# Minibinder edits against an oyster cystatin domain

The target was a cystatin domain-containing protein from Ostreidae.

Target sequence: MNGQGVIALAFLLAVVSQAQGQGRGVPGGLSEQQMAGPGEQALVAKSRKEIIRRLPSWFDRPVGPFKALTYRTQTVAGTNYFIKVEIQEPRPRFIHVRINATLNNRSKVGGVKVARQYDPILYF

Starting binder: SPEIYMKSMLKFLILQNGLNISKEQQIKALKDFIDYLKEEGKSKEEIKEHSKQLIENFKLIKKLN

Here is the predicted structure of the unmutated complex.
């Protein structure tokens, strides 16, 4: 096994461990990438109109549901969610959405960025 | 950096699919990665080397499955 294989194996084991909730973020930094769950899906779904308003004019108007795929978080006053979202209709597209969530189910879209499927989720 | 991009891509694929990543998904990911490398101005030799690394990572993922 070469050095690249050993590094990839360690990376893959870390990803499995993170999926089990063992990863750690730093305050003010972005968390490790995580699988979107029902909470993140709900944030995206209720933000649909706000997200569409922020899309560039050349972006084909989304028809079907927004599917949250993966996300990262940042601790602020509340939580900033940076979510990779799939839009299947009229054709498959991907965006990254920043949503600030506070207590009592309050949330606000802070940014929308057109992305490719595999683009890393980065601060914006 | 190509290393950060590849790490994020592999993490995304594993989170979405587990360790069962189809050949179609691998080809699609490789095409996306090559496009990224070209946009970053990497040389032909650099693209070939980074692409080899991604392919080796897919082989390792298959062994873990």
């Amino acid at each position: 096994m070469n050095g690249q294989g050993v590094i990839a194996l360690a990376f893959l084991l870390a990803v499995v461990s993170q999926a089990q909730g063992q990863g750690r973020g730093v305050p003010g930094g972005l968390s490790e990438q995580q699988m979107a769950g029902p909470g993140e899906q709900a944030l995206v779904a209720k933000s649909r109109k706000e997200i569409i308003r922020r899309l560039p004019s050349w972006f084909d108007r989304p028809v079907g549901p927004f599917k949250a795929l993966t996300y990262r978080t940042q601790t602020v006053a509340g939580t900033n969610y940076f979510i990779k979202v799939e839009i299947q209709e009229p054709r498959p597209r991907f965006i990254h959405v920043r949503i600030n969530a506070t207590l009592n189910n309050r949330s606000k879209v802070g940014g929308v960025k057109v992305a490719r499927q595999y683009d890393p989720i980065l601060y914006f | 950096s190509p290393e950060i991009y590849m790490k994020s891509m592999l993490k995304f694929l594993i989170l979405q699919n587990g360790l069962n990543i189809s050949k179609e998904q691998q080809i699609k990911a490789l095409k996306d990665f090559i496009d990224y490398l070209k946009e970053e101005g990497k040389s032909k030799e650099e693209i070939k080397e980074h692409s080899k690394q991604l392919i080796e990572n897919f082989k390792l993922i298959k062994k873990l499955n």

All structures and binding effects below came from computation, not experiment.

## Round 1: Glu39 to Val and Leu60 to Glu

This variant was predicted to bind far worse than the starting design, the initial baseline. Glu39 in binder helix 2 had formed a salt bridge with target Arg116, and Leu60 in helix 3 had rested on target Gly5 and Ala8. Losing the ion pair or burying a charge could have been responsible, but no reliable pose emerged.

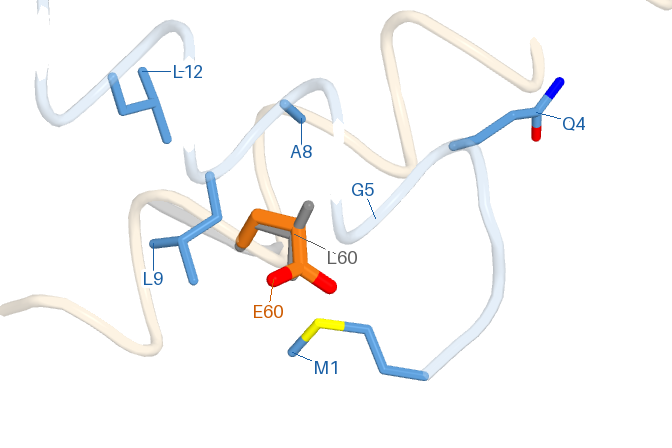
Leu60 to Glu near target Gly5, Ala8 and Leu12, overlaid on the earlier pose, with the old side chain gray, the new orange and target residues blue. In every panel, a dashed line is a polar contact in that particular model; a bond that most other predictions lack is treated as absent in the text.

## Round 2: Lys11 to Met

The predicted effect was strongly unfavorable. Lys11 in binder helix 1 had paired with target Glu32, hydrogen-bonded to Gln18 and touched Phe11, Val15 and Gln33. Methionine kept only the Gln33 contact, suggesting that the charged tip mattered.

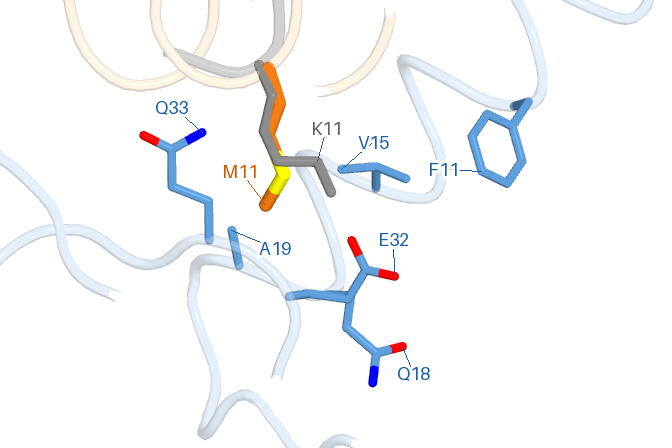
Lys11 to Met near target Gln18, Glu32 and Gln33.

## Round 3: Phe12 to Lys

The interface was predicted to be much less stable. The phenylalanine ring in binder helix 1 had lain against target Leu69, Thr70, Lys84, Gln117 and Tyr118. The variant could not be placed with confidence; repulsion from target Lys84 was one possible cause.

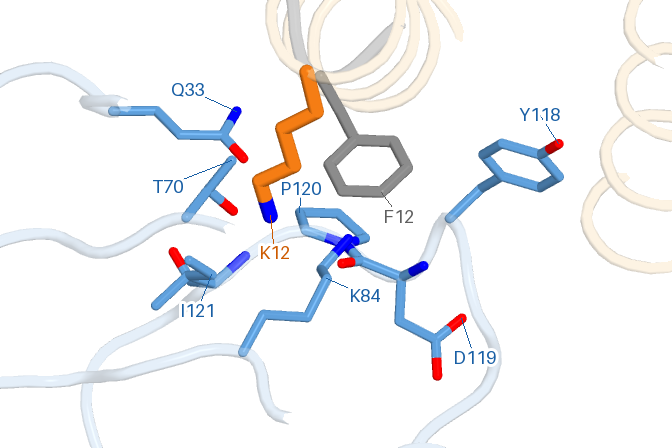
Phe12 to Lys near target Thr70, Lys84 and Tyr118, overlaid on the earlier pose.

## Round 4: Asp32 to Pro and Tyr36 to Glu

Predicted binding fell sharply. In binder helix 2, Asp32 had contacted target Tyr118, while Tyr36 had only grazed target Arg116. Proline may have disrupted the helix, but the pose was uncertain and neither edit was tested alone.

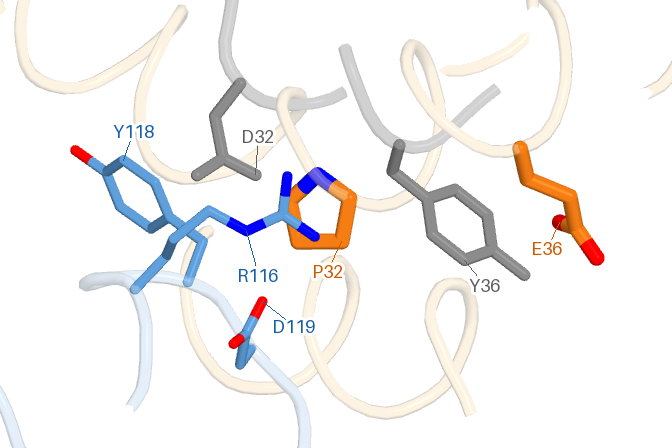
Asp32 to Pro and Tyr36 to Glu near target Arg116 and Tyr118, overlaid on the earlier pose.

## Round 5: Phe12 to Asp

This variant was predicted to bind better and became the baseline. Aspartate gave up the ring's broad packing, hydrogen-bonded to target Gln33 and touched Pro120. Binder Ile14 and Gln16 gained contacts with target Ala19 and Met35, and binder Asp32 bonded to the target's Gln117 backbone. The gain may have reflected a resettling of the wider interface.

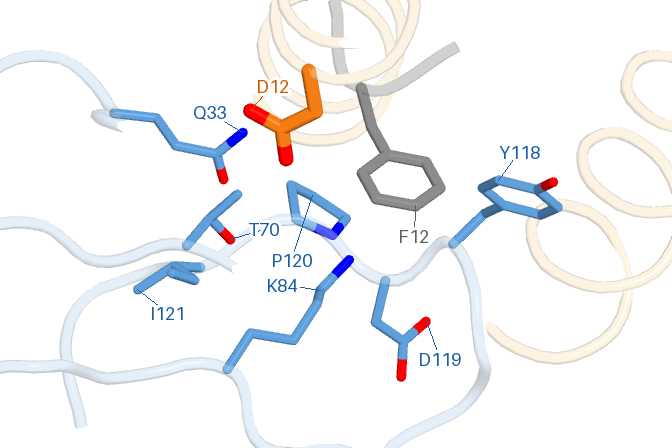
Phe12 to Asp near target Gln33, Lys84 and Pro120.

## Round 6: Met9 to Val

The computed effect was unfavorable. Met9 in helix 1 had spanned target Tyr118 and Pro120, whereas valine reached only Tyr118. Binder Gln25 also lost its contact with that tyrosine. The shorter, branched side chain apparently covered this surface less well.

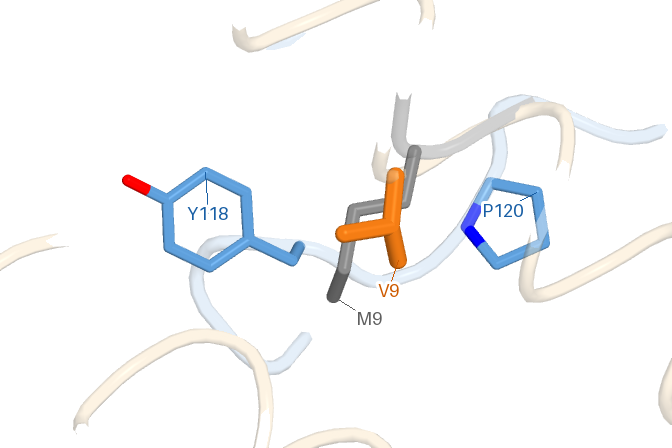
Met9 to Val near target Tyr118 and Pro120.

## Round 7: Asp12 to Leu and Gln16 to Ile

The modelled interface was far less stable, with no dependable pose. Both edits replaced polar helix 1 residues: Asp12 had bonded to target Gln33, and Gln16 had touched target Met35 and Thr70. Their effects could not be separated.

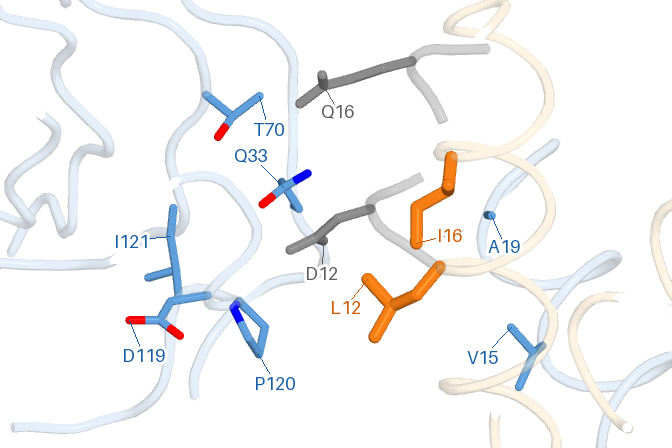
Asp12 to Leu and Gln16 to Ile near target Gln33 and Thr70, overlaid on the earlier pose.

## Round 8: Asp35 to Glu and Glu39 to Gln

Predicted binding was flat, and the baseline stood. In helix 2, Glu35 touched target Arg116 as aspartate had, while Gln39 replaced the salt bridge to that arginine with a hydrogen bond. The ion pair therefore seemed dispensable here.

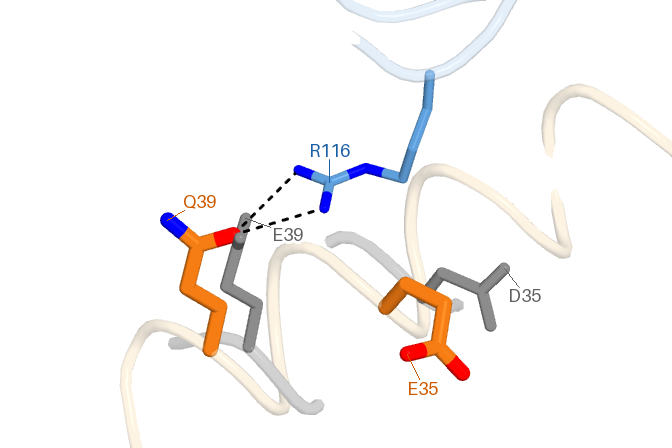
Asp35 to Glu and Glu39 to Gln near target Arg116.

## Round 9: Tyr5 to His and Ala29 to Tyr

This variant was expected to bind much worse. Tyr5 in helix 1 had hydrogen-bonded to target Asp119 and lain against Pro120, and Ala29 in helix 2 had touched target Tyr118. Histidine's shorter reach or crowding at position 29 could have been the cause, but no trustworthy pose was available to distinguish them.

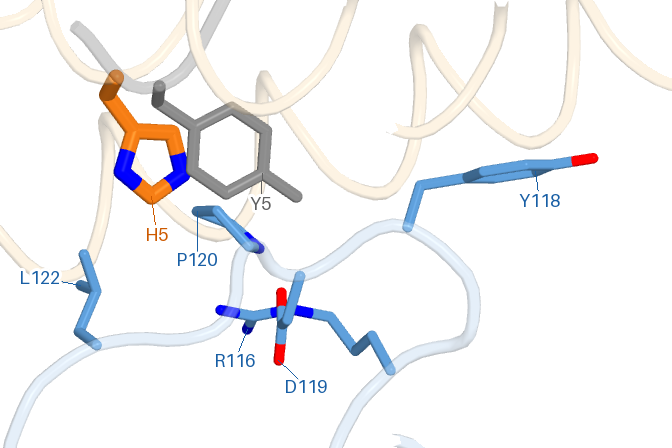
Tyr5 to His near target Asp119 and Pro120.

## Round 10: Tyr36 to Trp and Asn57 to Tyr

The prediction was favorable, and both edits entered the baseline. Trp36, like the tyrosine before it, hardly reached target Arg116. In helix 3, Tyr57 packed against Ala8, Phe11 and Leu12 of the target helix, which asparagine had only brushed. Covering this nonpolar face plausibly helped, although the edits were not separated. Binder Lys11 lost its bond to target Gln18.

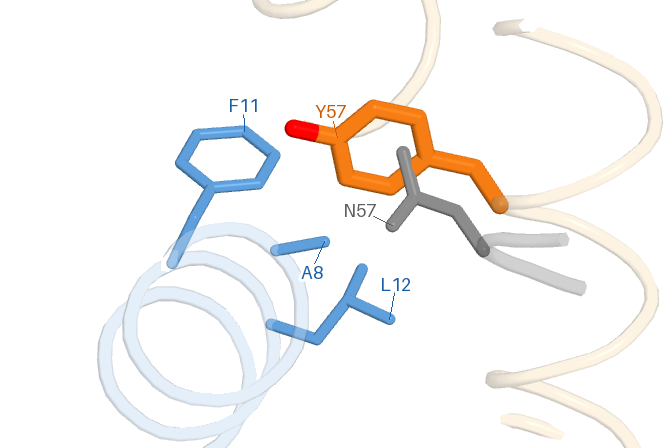
Asn57 to Tyr near target Ala8, Phe11 and Leu12.

## Round 11: Leu10 to Gln and Gln25 to Met

The interface was expected to be much less stable. Leu10 in helix 1 had contacted target Phe11, and Gln25 in helix 2 had contacted target Tyr118. A polar residue may have suited the first site poorly, but the uncertain pose left the cause open.

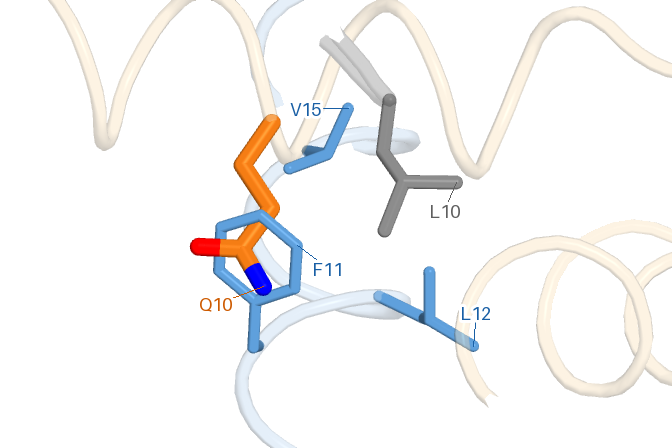
Leu10 to Gln near target Phe11 and Val15, overlaid on the earlier pose.

## Round 12: Asp12 to Tyr

Computed binding was about level, so the edit was not kept. In this baseline, Asp12 hydrogen-bonded to target Thr70 and formed a salt bridge with Lys84. Tyrosine instead packed against both, as well as target Gln33 and Tyr118, apparently an even trade of polar bonds for surface coverage.

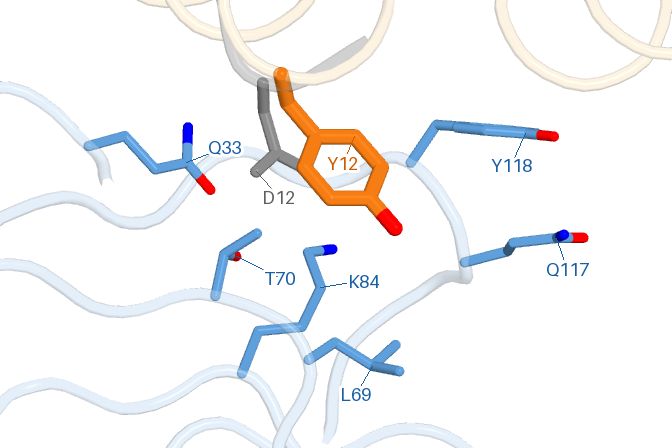
Asp12 to Tyr near target Thr70, Lys84 and Tyr118.

## Round 13: Ile14 to Val and Leu60 to Val

This variant was predicted to bind about equally and was set aside. Val14 in helix 1 preserved the contact with target Val15. Val60 kept target Ala8 and Leu12 and added Leu9. Smaller nonpolar side chains seemed sufficient against this helix.

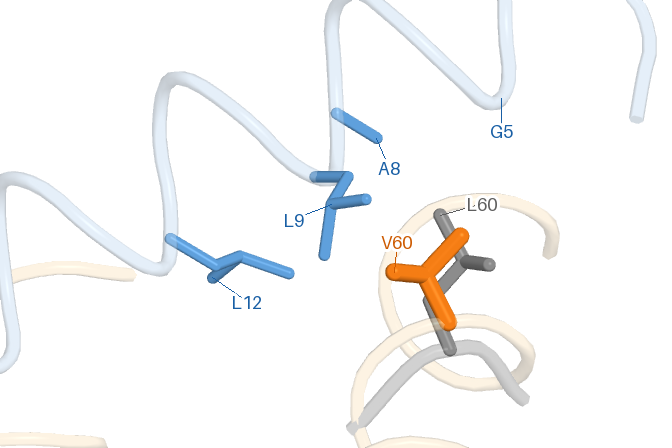
Leu60 to Val near target Ala8, Leu9 and Leu12.

## Round 14: Trp36 to Gln and Glu39 to Gln

The predicted effect was neutral, leaving the baseline unchanged. Gln36 lay against target Arg116 more fully than tryptophan had, while Gln39 lost the salt bridge and made no lasting contact. Binder Tyr5 shifted from target Asp119, Pro120 and Leu122 toward Arg116 and Tyr118. Neither the tryptophan nor the ion pair appeared essential.

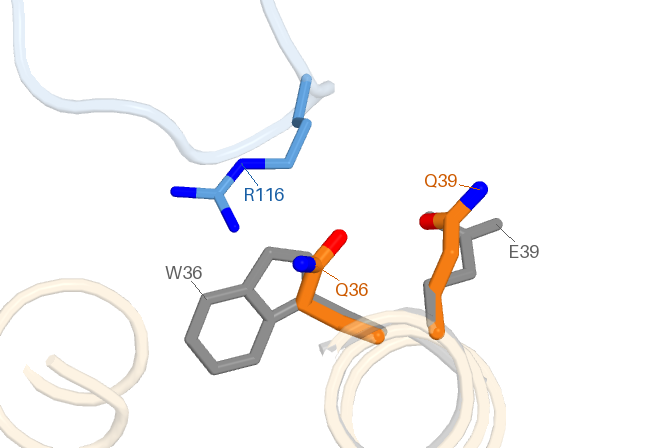
Trp36 to Gln and Glu39 to Gln near target Arg116, with the old binder overlaid on the new pose.

## Round 15: Ser8 to Glu and Asp12 to Tyr

The modelled interface was more stable, and both edits joined the baseline. In helix 1, Glu8 kept serine's backbone bond to target Gln33 and its Pro120 contact. It added another bond to Gln33, a Leu122 contact and a salt bridge with target Arg72, despite lying near the acidic target Glu32.

Tyr12 exchanged aspartate's polar bonds for packing on target Thr70, Lys84 and Tyr118, and binder Lys11 regained its bond to target Gln18. Since Tyr12 alone had been neutral, Glu8 likely drove the gain, possibly in concert with it.

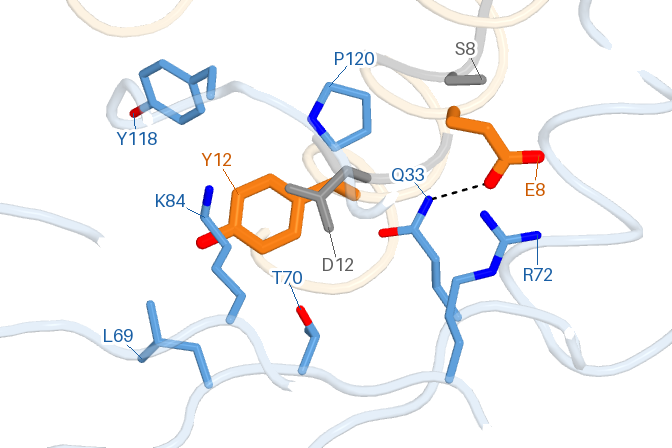
Ser8 to Glu and Asp12 to Tyr near target Gln33, Arg72, Lys84 and Tyr118.

## Round 16: Leu10 to Ile

Predicted binding held steady, and leucine was retained. It had only skimmed target Phe11 and Val15, while isoleucine packed against Val15. Either nonpolar shape seemed acceptable.

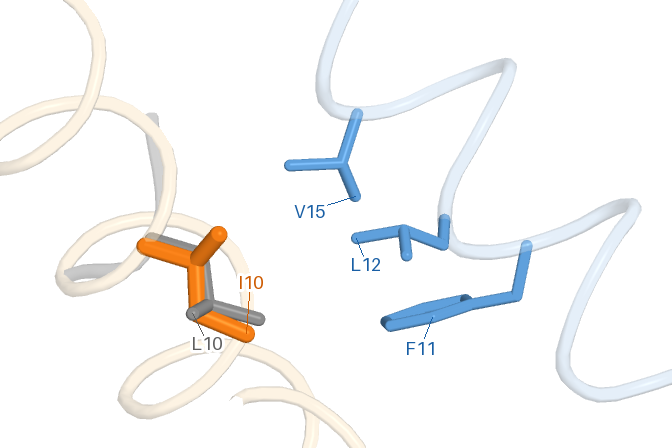
Leu10 to Ile near target Phe11 and Val15.

## Round 17: Gln16 to Arg and Asp35 to Glu

This variant was expected to bind about as well as the baseline and was not adopted. Arg16 kept the contact with target Met35 and reached Leu69, while Glu35 met target Arg116 more closely than aspartate had. The added contacts brought no evident benefit.

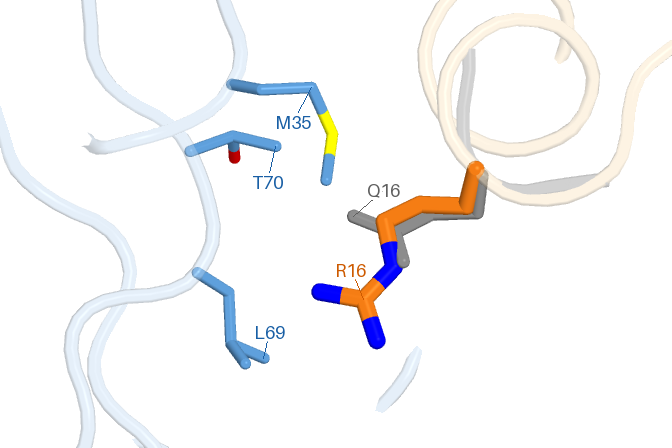
Gln16 to Arg near target Met35 and Leu69.

## Round 18: Asp32 to Leu and Glu39 to Asp

The computed effect was strongly unfavorable. Leu32 still touched target Arg116 and Tyr118 but could not reproduce aspartate's hydrogen bonds to the backbone of Gln117 and Tyr118. The shorter Asp39 lost the salt bridge to target Arg116. Because that bridge had been expendable in other variants, the backbone bonds were the likelier explanation, though neither edit was isolated.

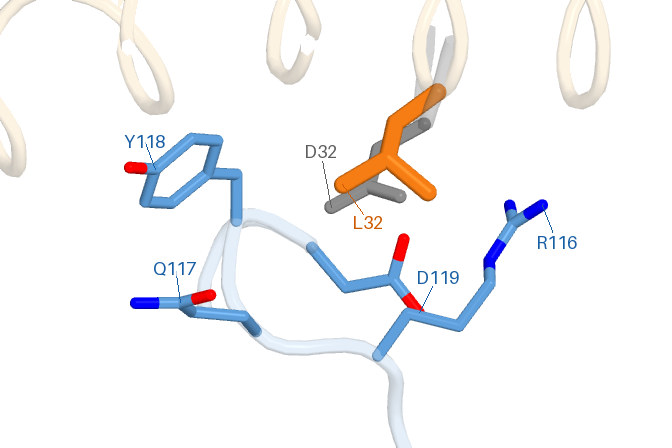
Asp32 to Leu near target Arg116, Gln117 and Tyr118.

## Final design

The best design came from round 15. It carried Ser8 to Glu, Phe12 to Tyr, Tyr36 to Trp and Asn57 to Tyr, and was predicted to bind far better than the start, with a confidently modelled interface.

Final binder: SPEIYMKEMLKYLILQNGLNISKEQQIKALKDFIDWLKEEGKSKEEIKEHSKQLIEYFKLIKKLN

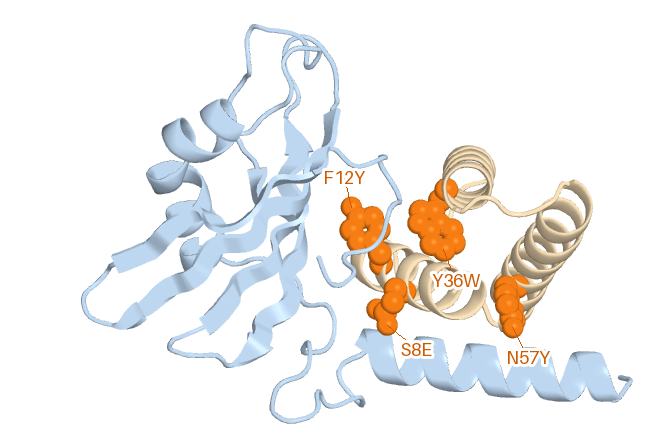
The final complex, with the target pale blue, the binder pale orange and side chains differing from the start as orange spheres.

## What the predictions favored

In binder helix 1, the predictions favored glutamate at position 8 facing target Arg72 and Gln33, lysine at 11 facing target Glu32 and Gln18, and methionine's reach at 9 across target Tyr118 and Pro120. Position 12, near target Lys84, accepted aspartate or tyrosine. Lysine at 12, methionine at 11 and valine at 9 were each disfavored on their own.

Paired edits gave more tentative support for tyrosine at 5 beside target Asp119, a small residue at 29 against target Tyr118, and aspartate at 32 bonding to the target backbone. They also favored covering the target helix with tyrosine at 57 and nonpolar residues at 10, 14 and 60. Proline or leucine at 32, glutamine at 10 and glutamate at 60 appeared only in pairs predicted to bind far worse. Binder positions 35, 36 and 39, around target Arg116, tolerated several polar replacements and seemed to contribute less.